Minibinder design against an archaeal single-stranded DNA-binding protein

The binder covered a surface of strands and loops on the single-stranded DNA-binding protein of an Altiarchaeales archaeon, where exposed aromatic side chains lay among lysines. Every structure and outcome here was computed by a model, not measured.

Target: MARNIEMKCSELRPKMKNIKITFKVVSTDEAHEVKGKSDNTKHHVMDAVVGDETGMITLTLWDDDIEKISLGKTYELTNGYAGVFKGQMRLNIGKYGSLTEVEDPEFKVDESKNFSEEVHEKYDRRNQGRRQLYGSGSFWPG

Starting binder: DEEEELLERFRGMSVEELIDEMEEIIEENASEEEEDQALLFNYGLYNGDYSDKVLEMLMRFVLRIIRRKRQ

Predicted structure:
Amino acid sequence: MARNIEMKCSELRPKMKNIKITFKVVSTDEAHEVKGKSDNTKHHVMDAVVGDETGMITLTLWDDDIEKISLGKTYELTNGYAGVFKGQMRLNIGKYGSLTEVEDPEFKVDESKNFSEEVHEKYDRRNQGRRQLYGSGSFWPG
Amino acid sequence: DEEEELLERFRGMSVEELIDEMEEIIEENASEEEEDQALLFNYGLYNGDYSDKVLEMLMRFVLRIIRRKRQ
Repeated sequence: MARNIEMKCSELRPKMKNIKITFKVVSTDEAHEVKGKSDNTKHHVMDAVVGDETGMITLTLWDDDIEKISLGKTYELTNGYAGVFKGQMRLNIGKYGSLTEVEDPEFKVDESKNFSEEVHEKYDRRNQGRRQLYGSGSFWPG
Repeated sequence: DEEEELLERFRGMSVEELIDEMEEIIEENASEEEEDQALLFNYGLYNGDYSDKVLEMLMRFVLRIIRRKRQ
């Protein structure tokens, strides 16, 4: 089998799967609780900003994954995915991904940009495409 | 009856279509409090948690957003 090529933050695109990427943790937010309304299951979620020499991206961490990272450390993610929520792309570990701490690489994080903050053409054309496909207006009153 | 029409449309969609439609509805209509629950549904869908039960709960969650907006 051909070896999977490691990706850089600048190469990530919405809805990509099977991502292999190495990144340094630049910052972490506070975790907060989310309660599943249908089953009262408690979950915890935390966003972190991670990056490489091409830029940064927001990584969303759920439950036990929150404890797997530390500020300033470097990790290799395998089988991650680039999820989209409210028009923003975010890196995710998911059920099938794994995270391994690795030696600090020689690259410096380019902190000048975060690719999660970029507007993607697919989501900008959503209303235009949806209206063409389904006609004018929305499902909702108002 | 608008809810019945929406449910019929949702049940006719593929999982990919439903994800895209739910994201659009949530982006346009969800309150800040509803965003965490929506994010949890989104995470589940990306990870293959789309059993009939989970999809029905998602559709009902979206309908609750619609009802709230109509008050």

The binder had four helices, and the third made most of the contacts, running past the target's His32, Trp62, Tyr81 and Phe85. Each variant carried substitutions in the binder and was compared with the template, the best design up to that point.

1. Leucine went in place of Glu2, histidine in place of Glu27 and aspartate in place of Asn29. Only Glu27 had steadily touched the target, at Lys86. In this variant, predicted binding was weaker than in the template. His27 still met Lys86, but the binder shifted and lost packing on target His32, Phe85 and Gly94, which may explain the decline.

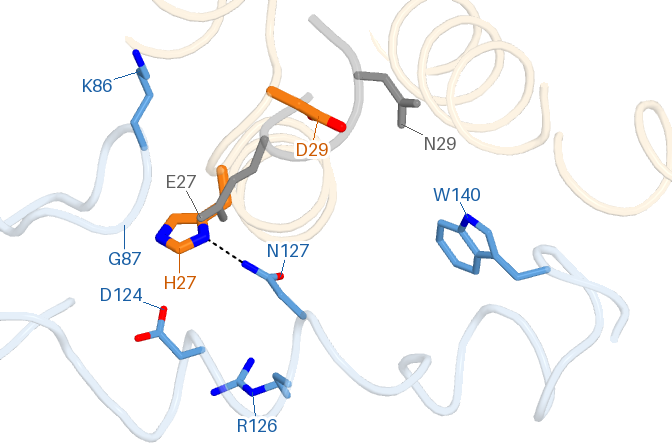
His27 and Asp29 with target Lys86, Gly87 and Asp124, showing old side chains in gray, new ones in orange and target residues in blue. Each close-up shows one of several predicted models, with close polar atoms joined by dashes; the text goes by what most predictions agree on, which may be fewer bonds.

2. Phenylalanine replaced Leu6, which rested on target Trp140, and proline replaced Glu21, which grazed target Arg130. The pair seemed to hurt modelled binding. Phe6 lost the tryptophan, and helix 3 lost packing on target His32 and Lys37. Proline, lacking a backbone NH, may also have strained helix 2.

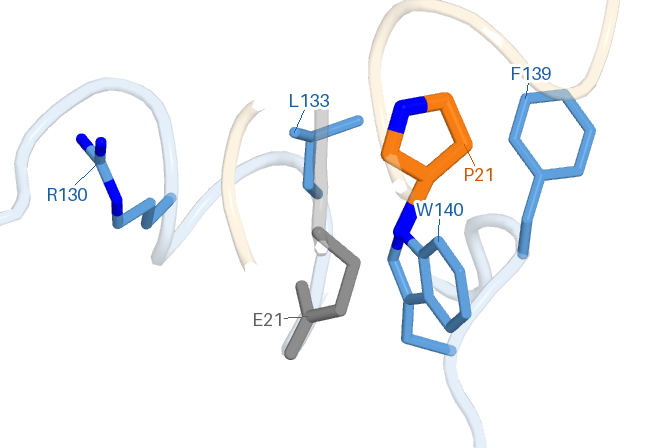
Pro21 with target Arg130, Leu133, Phe139 and Trp140.

3. Aspartate took the place of Glu23, methionine of Glu27 and histidine of Tyr46. Glu23 had brushed target Val84 and Tyr123, Glu27 lay against Lys86, and Tyr46 contacted Tyr81, Gly83 and the Val84 backbone. The combination was predicted to benefit binding and became the template. Met27 kept Lys86, and His46 only Tyr81. Asp23 packed on target Phe85 and Lys86 and hydrogen-bonded to the Lys86 and Gly87 backbone, suggesting that a shorter carboxylate fitted this loop.

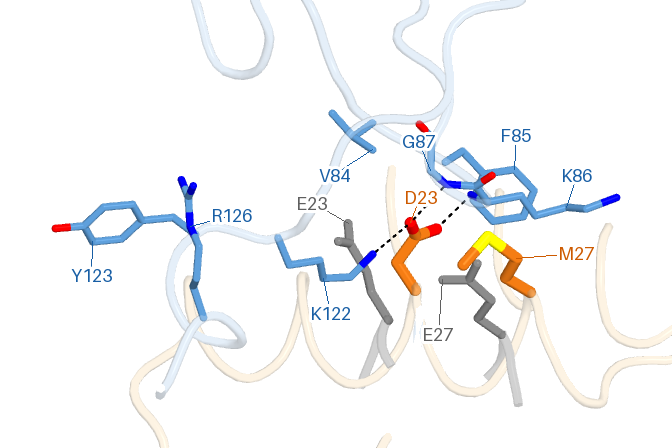
Asp23 and Met27 with target Phe85, Lys86 and Gly87.

4. This variant had glutamate in place of Asp20, histidine in place of Leu40 and glutamate in place of Tyr43. Asp20 had paired with target Lys15, Leu40 had covered Val34, His43 and Trp62, and Tyr43 had touched Trp62 and Gly94. The substitutions greatly weakened predicted binding. No reliable placement emerged, perhaps because more polar side chains suited the surface around Trp62 poorly.

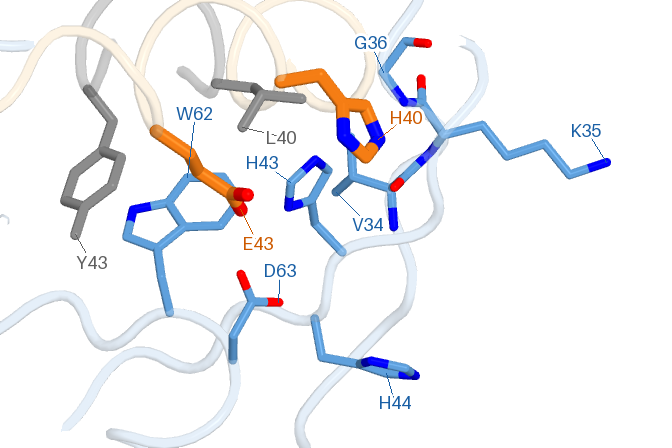
Glu43 and His40, laid onto the earlier design's pose, with target Val34, His43 and Trp62.

5. Arginine replaced Glu24, the salt-bridge partner of target Arg125; isoleucine replaced Gln37, which bonded to the target's Lys37 backbone; and leucine replaced Tyr43, on target Trp62. The binder ended up with far poorer predicted binding, and the model could not position it with confidence. Charge reversal, a forfeited hydrogen bond or the missing ring could each have contributed.

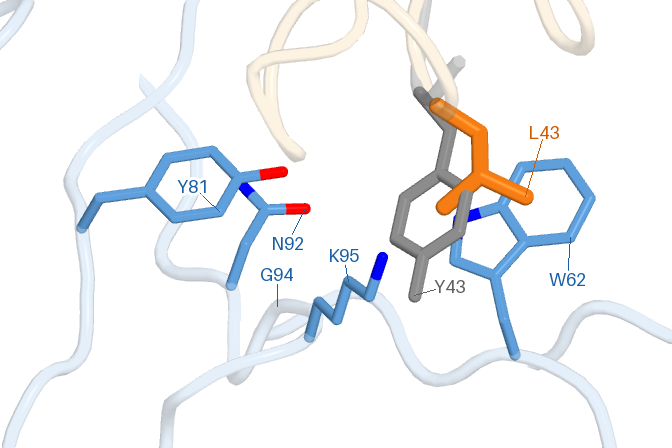
Leu43 with target Trp62, Tyr81 and Gly94.

6. Glutamine went in place of Asn42, which touched target Phe85 and the Val84 backbone, and aspartate in place of Arg64, which had no steady contact. Computed binding was stronger than in the template, and both were carried forward. Gln42 kept the backbone hydrogen bond but left Phe85. The contacts did not explain the gain, though removing a positive charge might have suited this lysine-rich surface.

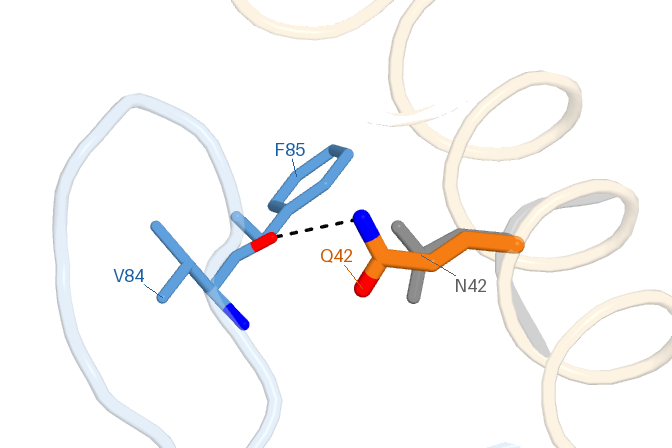
Gln42 with target Val84 and Phe85.

7. Glycine replaced Asp23, on the target's Phe85 to Gly87 loop, and tyrosine replaced Asn47, which bonded to the target's Lys95 backbone. Together they seemed to hurt predicted binding badly. Gly23 hardly reached the loop, Tyr47 engaged target Trp62 and Gly94 instead, and the binder moved. The new aromatic packing apparently could not repay the original hydrogen bonds.

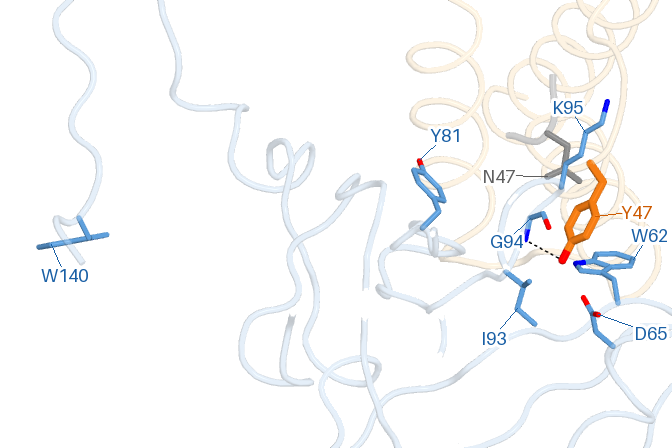
Tyr47 with target Trp62, Gly94 and Lys95.

8. Glutamate took the place of Ile26, valine of Leu39 and phenylalanine of Gln42. Ile26 had packed on target Phe85 and Lys86, Leu39 on Trp62 and Phe85, and Gln42 had bonded to Val84. The set was predicted to be highly detrimental and gave no dependable pose. Disturbing the nonpolar cover of Phe85 while removing a hydrogen-bonding amide was a plausible cause.

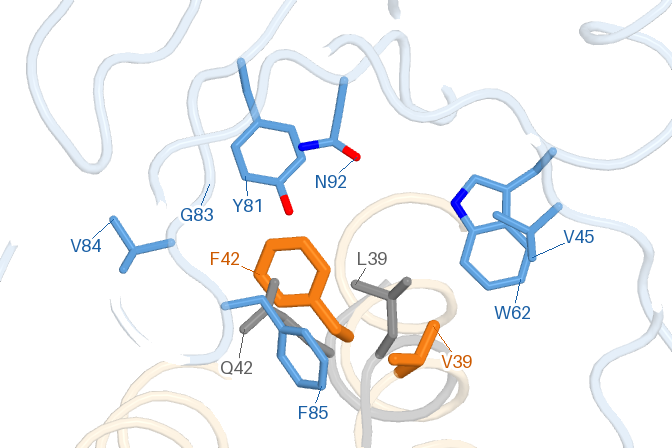
Val39 and Phe42 with target Trp62, Val84 and Phe85.

9. This variant put methionine in place of Ile19, lysine in place of Asp36 and proline in place of Ala38. Ile19 had no steady contact, Asp36 met target His32 and Val34, and Ala38 skimmed Phe85. The changes sharply weakened modelled binding. Lys36 kept Val34 but lost the His32 hydrogen bond, and proline may have distorted helix 3.

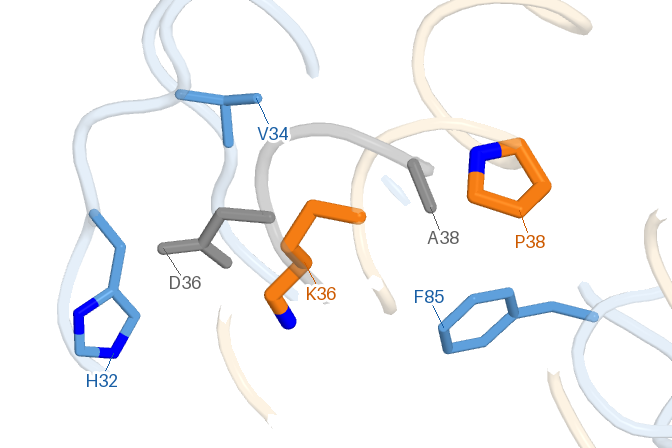
Lys36 and Pro38 with target His32, Val34 and Phe85.

10. Phenylalanine replaced Ala38, beside target Phe85; alanine replaced Leu39, on Trp62 and Phe85; and methionine replaced Phe61, on Lys37. The binder was predicted to bind about as well as before, and the template stayed. Met61 lost its contact, but Ala39 still touched both rings and Phe38 packed on Phe85, possibly making up for the smaller neighbour.

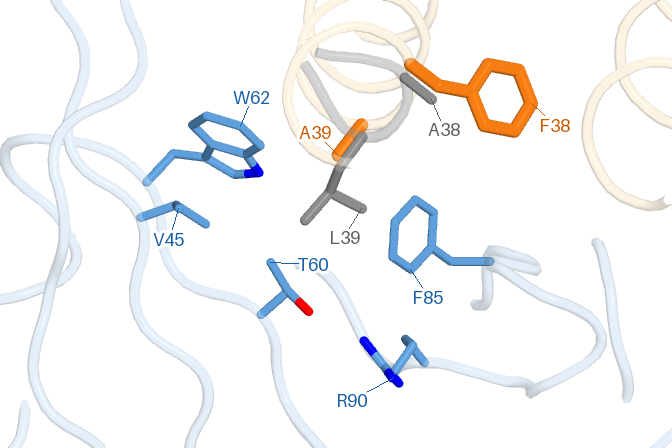
Ala39 and Phe38 with target Trp62 and Phe85.

11. Leucine went in place of Glu16, which paired with target Lys15, and histidine in place of Asp23, on the target's Lys86 loop. Predicted binding was weaker than in the template. Neither new residue held a steady contact, and the binder settled differently. Met27 picked up a backbone bond to Lys86, apparently too little to replace the two carboxylates.

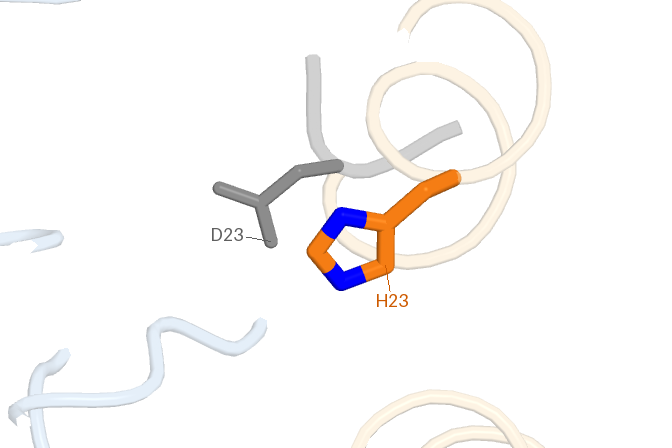
His23, with the old binder laid onto the new pose and no target residue close enough to draw.

12. Leucine replaced Ile19, which had no steady target contact, and arginine replaced Gln42, bonded to the target's Val84 backbone. The pair appeared very harmful to computed binding. Arg42 kept that bond, but the pose shifted and Asp23 came off target Phe85. These modest contact changes left the size of the loss unexplained.

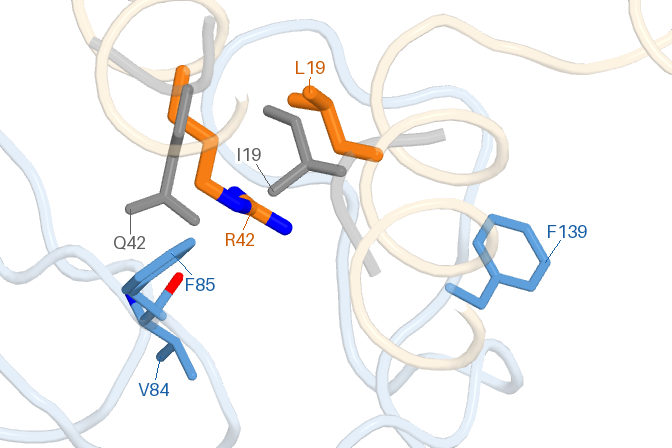
Arg42 and Leu19 with target Val84, Phe85 and Phe139.

13. Aspartate took the place of Glu24, glutamate of Asp36 and alanine of His46. The old residues had met target Lys122, His32 with Val34, and Tyr81, respectively. This was predicted to be strongly detrimental. Asp24 kept its salt bridge and Glu36 its hydrogen bond, but Ala46 traded Tyr81 for Asn92, and Leu39 slid off target Trp62. Lost aromatic packing probably outweighed the added salt bridges.

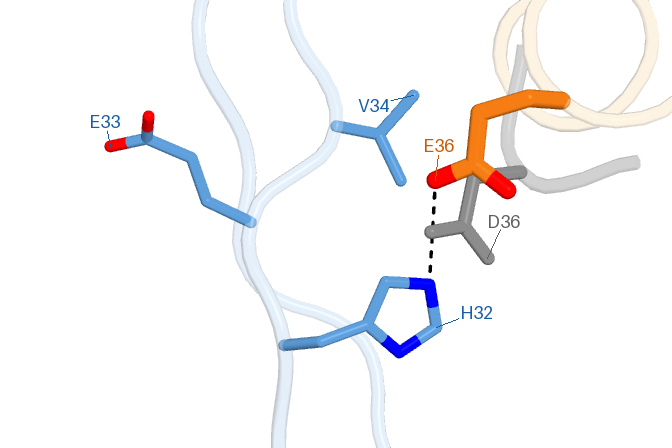
Glu36 with target His32, Glu33 and Val34.

14. This variant had glutamine in place of Glu24, paired with target Lys122, and arginine in place of Tyr43, on target Trp62. The substitutions left predicted binding essentially unchanged and were not kept. Gln24 bonded to the target's Arg125 backbone. Arg43 still lay on Trp62 and added a salt bridge to target Asp63, so its flat guanidinium may have stood in for the ring.

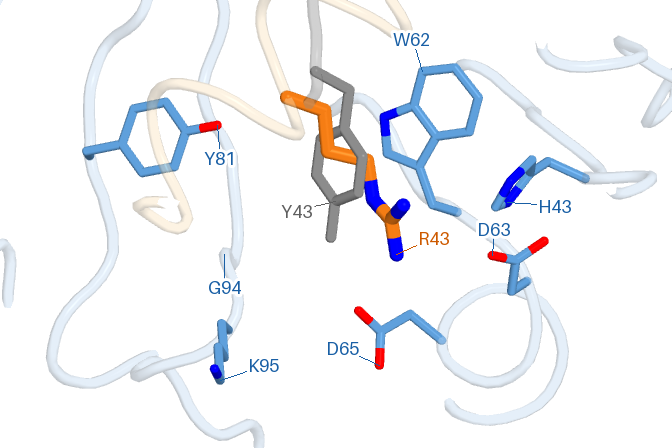
Arg43 with target Trp62 and Asp63.

15. Glutamine replaced Gly44 and alanine replaced Lys69, neither of which had steadily touched the target. The binder ended up with better predicted binding and became the template. In a shifted pose, Gln44 hydrogen-bonded to target Ser38, while Ala69 made no steady contact. The new bond, a firmer helix without glycine or the reduced positive charge could each have helped.

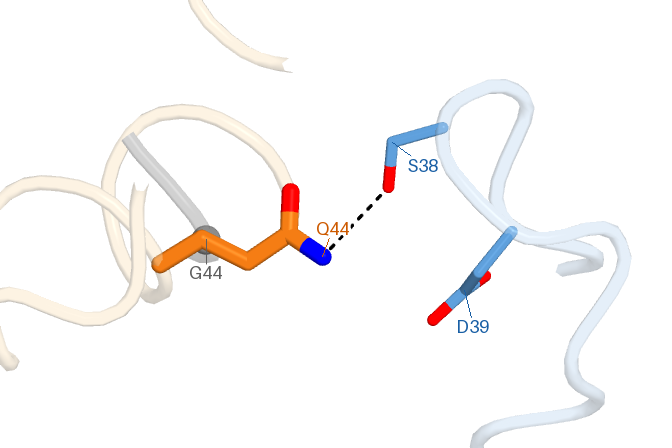
Gln44 with target Ser38 and Asp39.

16. Glycine went in place of Arg9, near target Arg130; arginine in place of Glu28, which lacked steady contacts; and tyrosine in place of Glu35, paired with target Lys86. Modelled binding was weaker than in the template. Tyr35 packed on target Phe85 and Lys86 but could not form the salt bridge, which may have cost more than removing the like-charge pair gained.

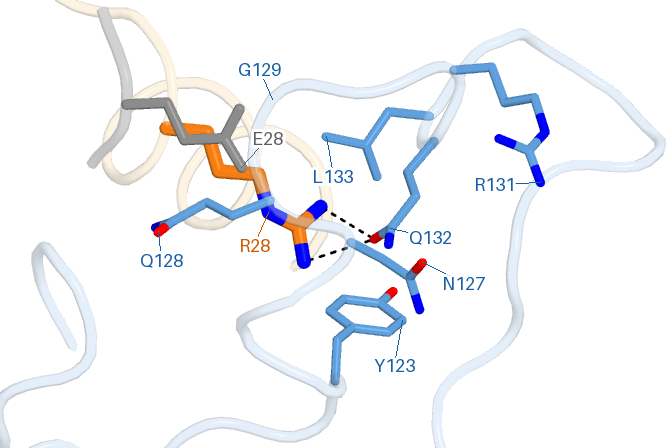
Arg28 with target Tyr123, Asn127 and Arg131.

17. Glutamate returned in place of Met27, on target Lys86, and asparagine replaced Met57, on target Lys37 and Ser38. The changes seemed to hurt predicted binding. Glu27 still touched Lys86, without a salt bridge, and Asn57 swapped packing on Lys37 for a bond to its backbone. Methionine may have better matched the lysines' hydrocarbon stems.

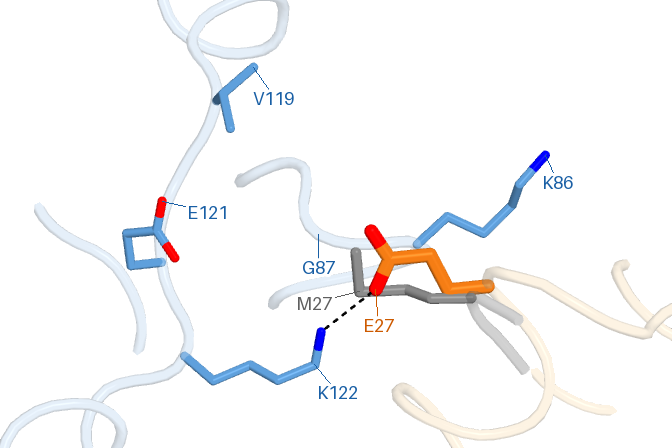
Glu27 with target Lys86, Gly87 and Lys122.

18. Lysine replaced Glu21, which had no steady contact, and glutamine replaced Asp23, bonded to the target's Lys86 and Gly87 backbone. This was predicted to be detrimental. Lys21 gained no contact, and Gln23 bonded to Val84 and Lys86, giving up Gly87. A longer, neutral side chain may have fitted the loop less well, although the charge reversal at position 21 could share the cost.

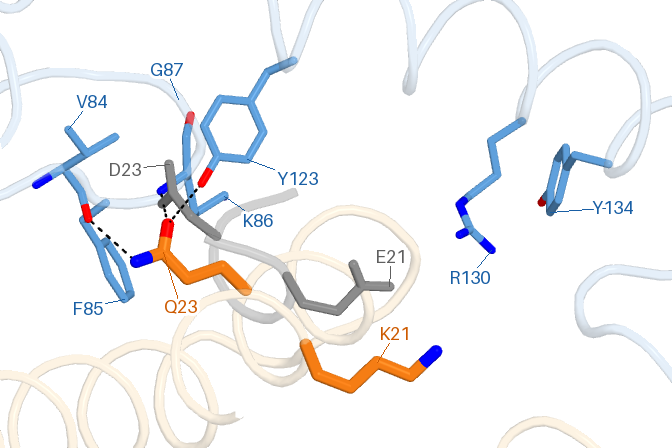
Gln23 and Lys21 with target Val84, Phe85, Lys86 and Gly87.

Variant 15 was the best overall, with a confidently modelled interface and far better predicted binding than the start. It carried Asp23, Met27, Gln42, Gln44, His46, Asp64 and Ala69.

Final binder: DEEEELLERFRGMSVEELIDEMDEIIMENASEEEEDQALLFQYQLHNGDYSDKVLEMLMRFVLDIIRRARQ

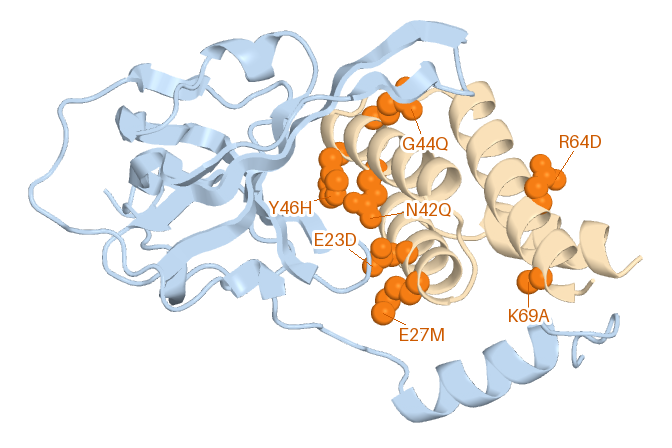
The final complex, with the target pale blue, the binder pale orange and side chains that differ from the start as orange spheres.

Since substitutions always came in groups, each positional preference was an inference. The predictions favored nonpolar or flat side chains over the target's aromatic residues: binder Ile26 and Leu39 on Phe85, Leu39, Leu40 and Tyr43 on Trp62, and a ring at 46 on Tyr81. Arginine at 43, and alanine at 39 beside Phe38, appeared tolerable.

Around that core, they favored aspartate at binder position 23 for the target's Lys86 loop, Asp36 for His32, and amides at 37, 42, 44 and 47 for Lys37, Val84, Ser38 and Lys95. The target's lysines were met by carboxylates at binder positions 20, 35 and 49 and methionines at 27 and 57. The predictions argued against helical prolines, acid-to-base swaps, polar replacements for the nonpolar packing residues, and trading the short hydrogen-bonding side chains at 23 and 47 for bulkier ones.